The site on this SMI1/KNR4 family protein from Pseudomonadota sets nonpolar helical residues beside a strand lysine and loops rich in aspartate and arginine. A binder faces the problem of covering hydrophobic surface while accommodating nearby charges of both signs.

Target sequence: MAKFELYAAEQLPQGFEFPAEIKDFAATGKHPDLGPWWFIDANSRAGKLAYSARQHDGRNLIPFAKVDDGRGDVACFDGDDLSGDPKVLMLVLDDSGRSYSFTNFSQWKAAALKDAAN

Starting minibinder, 91 residues: SEEAIEELRRIAESLGGKVAEVEPGKNRTLVFLYFPNADISEVISRFQEESLKLSLKYPRARIFVYVEFDSGKLMEFGVLKEFLRRFLRRQ

All structures and binding outcomes here are computed, not measured. Each mutant is made from the best binder so far, called the incumbent, and is compared with it.

## Mutant 1: Ile44→His

After Ile44→His, the binder is predicted to lose affinity. Ile44, in helix 2, only grazes target Asp95, and the mutant cannot be placed reliably on the target. The contacts do not explain the loss, though a polar ring may disturb the binder's own packing. The starting design stays.

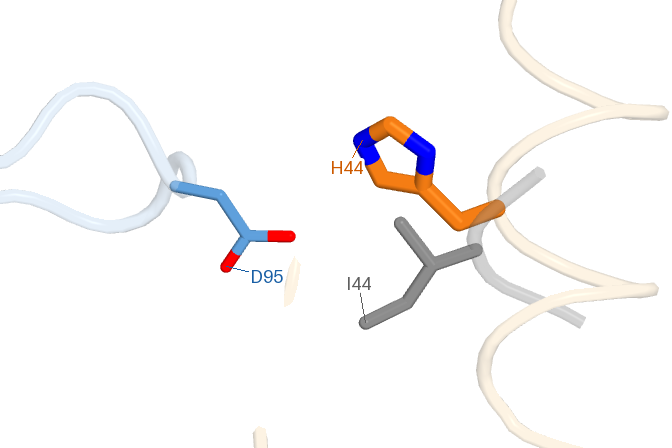
Ile44→His near target Asp95, with the old side chain gray, the new one orange and target residues blue. Throughout, dashed lines are the polar contacts of just the one model drawn; the text follows the consensus of the predictions, so the two can differ.

## Mutant 2: Tyr66→Trp

With Tyr66→Trp, the binder is modelled to bind far more tightly. On strand 3, tyrosine rests against target Lys66 alone, whereas tryptophan also reaches Ala46, Leu49, Ala50, Val74 and Leu93. The larger indole probably fills a hydrophobic hollow. Binder Glu21 also gains a salt bridge to target Arg45. This mutant becomes the incumbent.

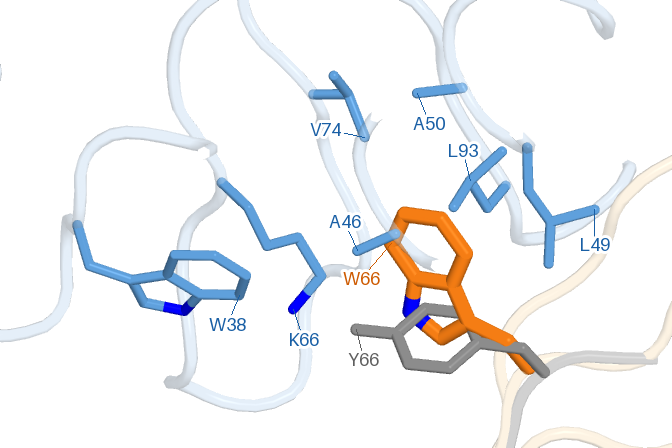
Tyr66→Trp among target Trp38, Ala46, Leu49, Ala50, Lys66, Val74 and Leu93.

## Mutant 3: Met75→Val

The computed verdict on Met75→Val is neutral. Methionine on strand 4 lies against target Asp94 and Asp95, while valine only brushes Leu93, and binder Leu74 loses target Ala53. These contacts appear dispensable, and the incumbent stands.

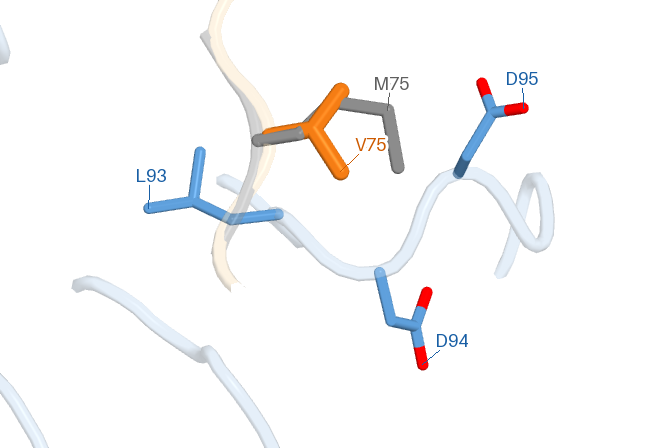
Met75→Val beside target Leu93, Asp94 and Asp95.

## Mutant 4: Arg86→Glu

With Arg86→Glu, predicted engagement of the target is essentially unchanged. This helix 3 position keeps target Gly70 but loses Arg71. Tolerance of a reversal suggests that charge matters little here. The edit is not kept.

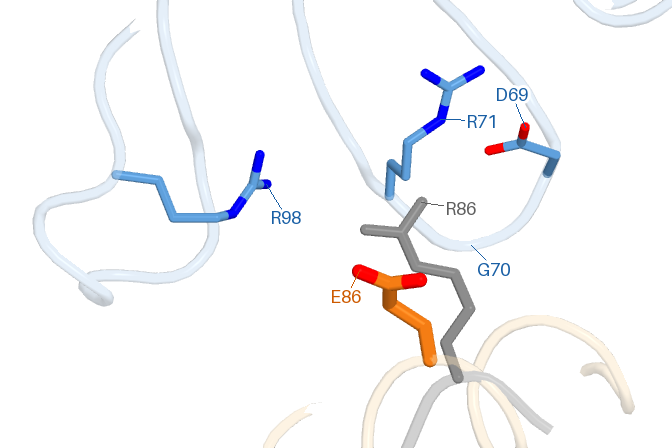
Arg86→Glu with target Asp69, Gly70, Arg71 and Arg98.

## Mutant 5: Leu74→Ile

After Leu74→Ile, predicted affinity is on a par with the incumbent's. Both isomers cover target Leu49, Ala53 and Leu93 from strand 4, so either seems to suit this nonpolar patch. Binder Trp66 loses target Ala50 and Val74, while binder Arg86 gains a hydrogen bond to the backbone of target Arg71. Leucine stays.

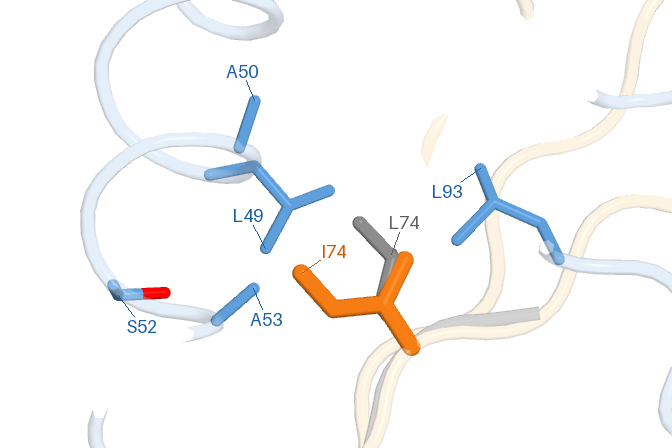
Leu74→Ile with target Leu49, Ala50, Ser52, Ala53 and Leu93.

## Mutant 6: Arg86→Tyr

With Arg86→Tyr, the binder is expected to bind about as before. Tyrosine keeps target Arg71 and gives up Gly70, the reverse of glutamate, which suggests that neither contact is essential by itself. Arginine is retained.

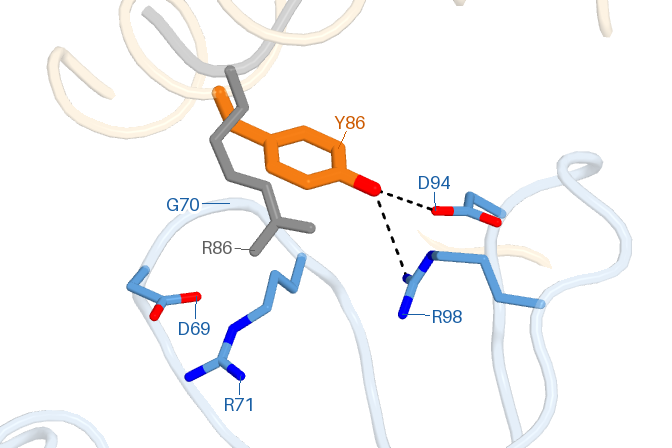
Arg86→Tyr with target Asp69, Gly70, Arg71, Asp94 and Arg98.

## Mutant 7: Glu21→Val and Glu76→Asp

Together, Glu21→Val and Glu76→Asp are computed to be strongly detrimental. Valine on strand 1 still touches target Arg45 but cannot form the salt bridge, although binder Glu68 picks one up. On strand 4, aspartate preserves the bridge to target Lys66 and the backbone hydrogen bond with Leu93. The lost charge, the shorter reach or small packing shifts elsewhere could be responsible. Neither edit is kept.

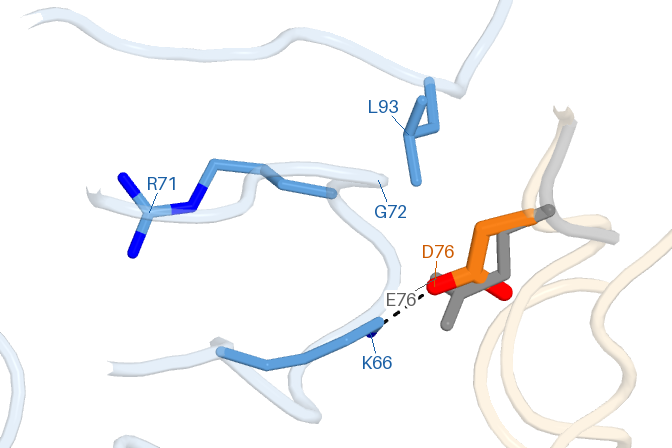
Glu76→Asp with target Lys66, Arg71, Gly72 and Leu93.

## Mutant 8: Arg28→Tyr and Lys73→Asn

With Arg28→Tyr and Lys73→Asn, modelled engagement wanes sharply. Binder loop residue 28 trades a salt bridge with target Asp68 for packing against Trp38. On strand 4, residue 73 loses its bridge to target Asp95 and most of its contact with His56. A new backbone hydrogen bond from binder Ser71 to that histidine apparently cannot offset the loss of two charge pairs. The incumbent stands.

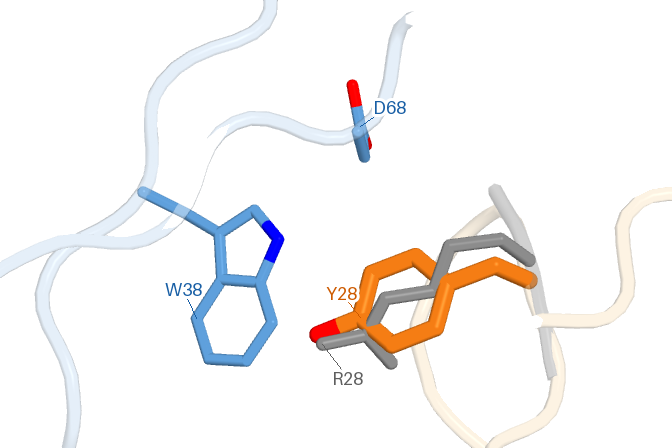
Arg28→Tyr with target Trp38 and Asp68.

## Mutant 9: Lys73→Tyr

After Lys73→Tyr, the binder is predicted to roughly match the incumbent's affinity. Tyrosine keeps the packing against target His56 without the bridge to Asp95. That bridge thus seems expendable, so the preceding loss more likely reflects removal of binder Arg28 or poorer coverage of target His56. Lysine stays.

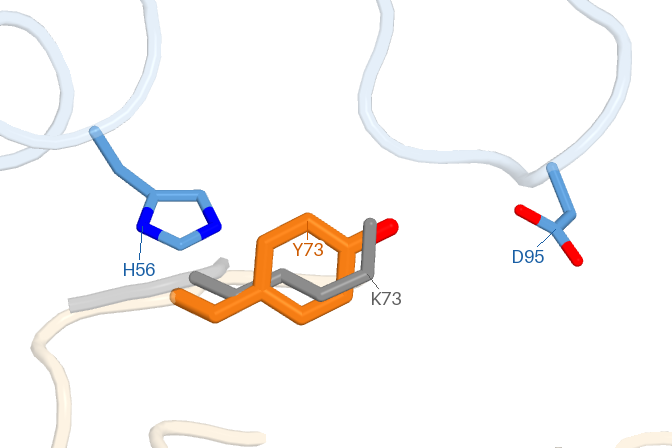
Lys73→Tyr with target His56 and Asp95.

## Mutant 10: Arg28→Val and Leu74→Asp

With Arg28→Val and Leu74→Asp, the binder is expected to bind far more loosely. No reliable bound arrangement emerges. Valine cannot pair with target Asp68, and aspartate would press a charge against nonpolar target Leu49, Ala53 and Leu93. Either could be costly, and both edits are dropped.

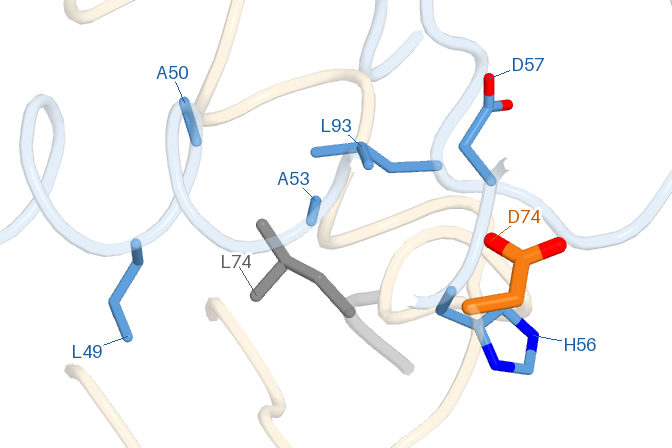
Leu74→Asp, laid onto the earlier design's pose, with target Leu49, Ala50, Ala53, His56, Asp57 and Leu93.

## Mutant 11: Glu68→Asp

The computed verdict on Glu68→Asp is beneficial. Both acids sit against target Leu49 from strand 3, and binder Leu74 loses target Ala53, so the contacts leave the gain unexplained. A shorter acid may fit better at the rim of the nonpolar patch. The edit is carried forward.

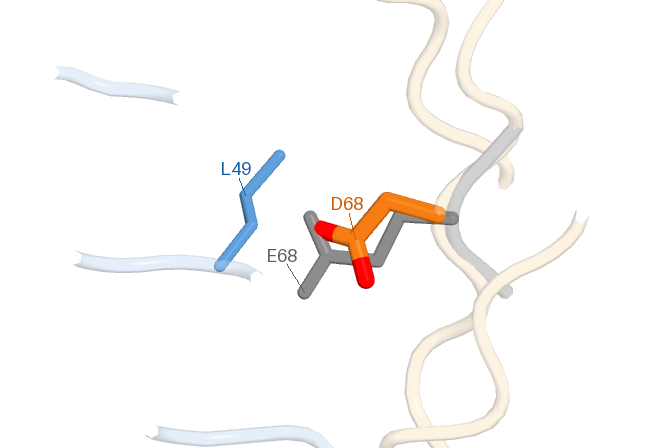
Binder Glu68→Asp beside target Leu49.

## Mutant 12: Arg62→Pro

With Arg62→Pro, predicted engagement weakens. The loop arginine donates a hydrogen bond to the backbone of target Asp68, whereas proline makes no lasting contact. The missing bond, or a constrained loop, plausibly accounts for the loss. Arginine stays.

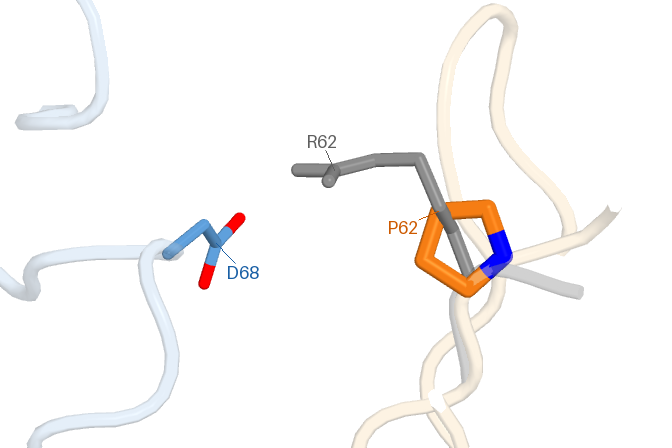
Arg62→Pro near target Asp68.

## Mutant 13: Leu80→Gly

After Leu80→Gly, the binder shows a predicted gain in affinity. The loop leucine only skims target Gly70, and glycine has no stable contact. Binder Arg86, however, now meets target Asp94 and no longer sits close to the like charge of Arg71. A more flexible loop may let helix 3 settle better. This mutant becomes the incumbent.

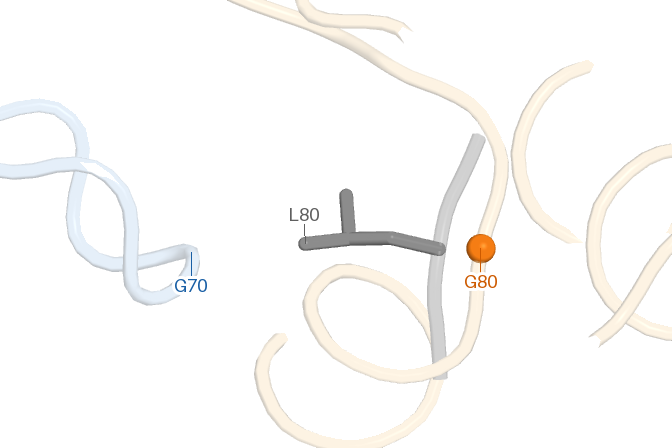
Leu80→Gly near target Gly70.

## Mutant 14: Lys73→Arg and Arg89→Ile

With Lys73→Arg and Arg89→Ile, the binder is modelled to bind much as before. Arginine reproduces lysine's packing against target His56 and its bridge to Asp95. Isoleucine in helix 3 gives up only glancing contacts with target Asp69, Gly70 and Arg71. Neither edit is adopted.

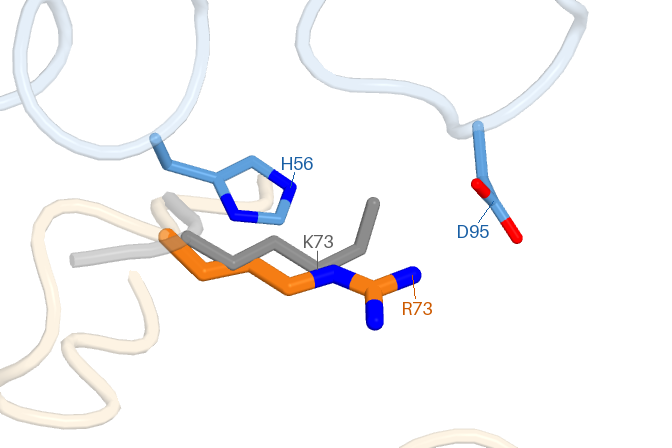
Lys73→Arg with target His56 and Asp95.

## Mutant 15: Glu76→Asn

Glu76→Asn is computed to be strongly detrimental. The backbone hydrogen bond with target Leu93 survives, but the salt bridge to Lys66 becomes a hydrogen bond from a neutral amide. Binder Leu30, Arg62 and Trp66 also lose their respective contacts with target Trp38, Asp68 and Val74. The charge pair seems to outweigh any repulsion from nearby target Asp68. Glutamate stays.

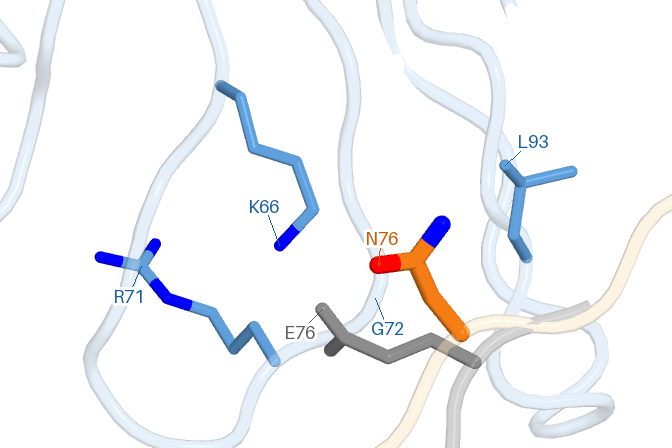
Glu76→Asn with target Lys66, Arg71, Gly72 and Leu93.

## Mutant 16: Met75→Val and Arg90→Leu

With Met75→Val and Arg90→Leu, predicted engagement strengthens. Valine exchanges packing against target Asp95 for light contact with Leu93 and Asp95. In helix 3, leucine gives up a hydrogen bond to the backbone of target Asp94 and merely grazes Asp94 and Ser96. These contacts do not explain the gain. Valine alone is neutral in an earlier incumbent, which hints at Leu90, but that edit is never tested separately. Both are kept.

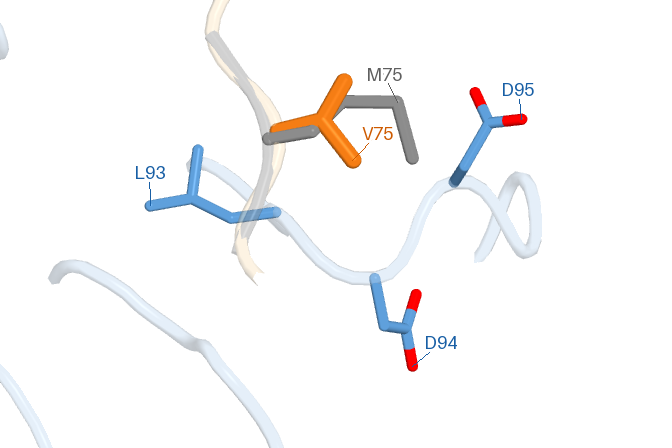
Met75→Val with target Leu93, Asp94 and Asp95.

## What the predictions favor

The best design carries Tyr66→Trp, Glu68→Asp, Met75→Val, Leu80→Gly and Arg90→Leu. It is predicted to bind far better than the start, through a confidently modelled interface.

Final sequence: SEEAIEELRRIAESLGGKVAEVEPGKNRTLVFLYFPNADISEVISRFQEESLKLSLKYPRARIFVWVDFDSGKLVEFGVGKEFLRRFLRLQ

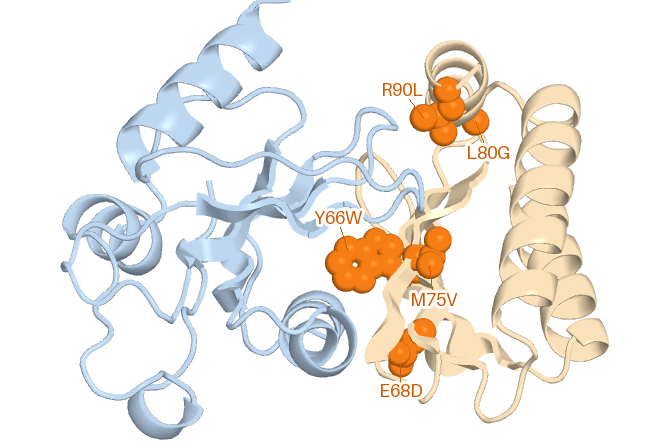
The final complex, with the target pale blue, the binder pale orange and side chains that differ from the start as orange spheres.

The predictions favor a hydrophobic center bordered by selected charge pairs. Tryptophan at binder position 66 and leucine or isoleucine at 74 cover the surface around target Leu49 and Leu93. Glutamate at 76 pairs with target Lys66 while its backbone bonds to Leu93. Binder Arg62 is worth keeping for its bond to the target backbone, as are Glu21 and Arg28, opposite target Arg45 and Asp68, although the evidence for those two comes from paired edits.

Elsewhere on the binder, the models prefer aspartate at 68, glycine at 80, and Val75 together with Leu90. Position 73 accepts lysine, arginine or tyrosine, all of which cover target His56, and 86 tolerates varied chemistry. The predictions argue against a neutral amide at 76, proline at 62, histidine at 44 and, less certainly, an acid at 74.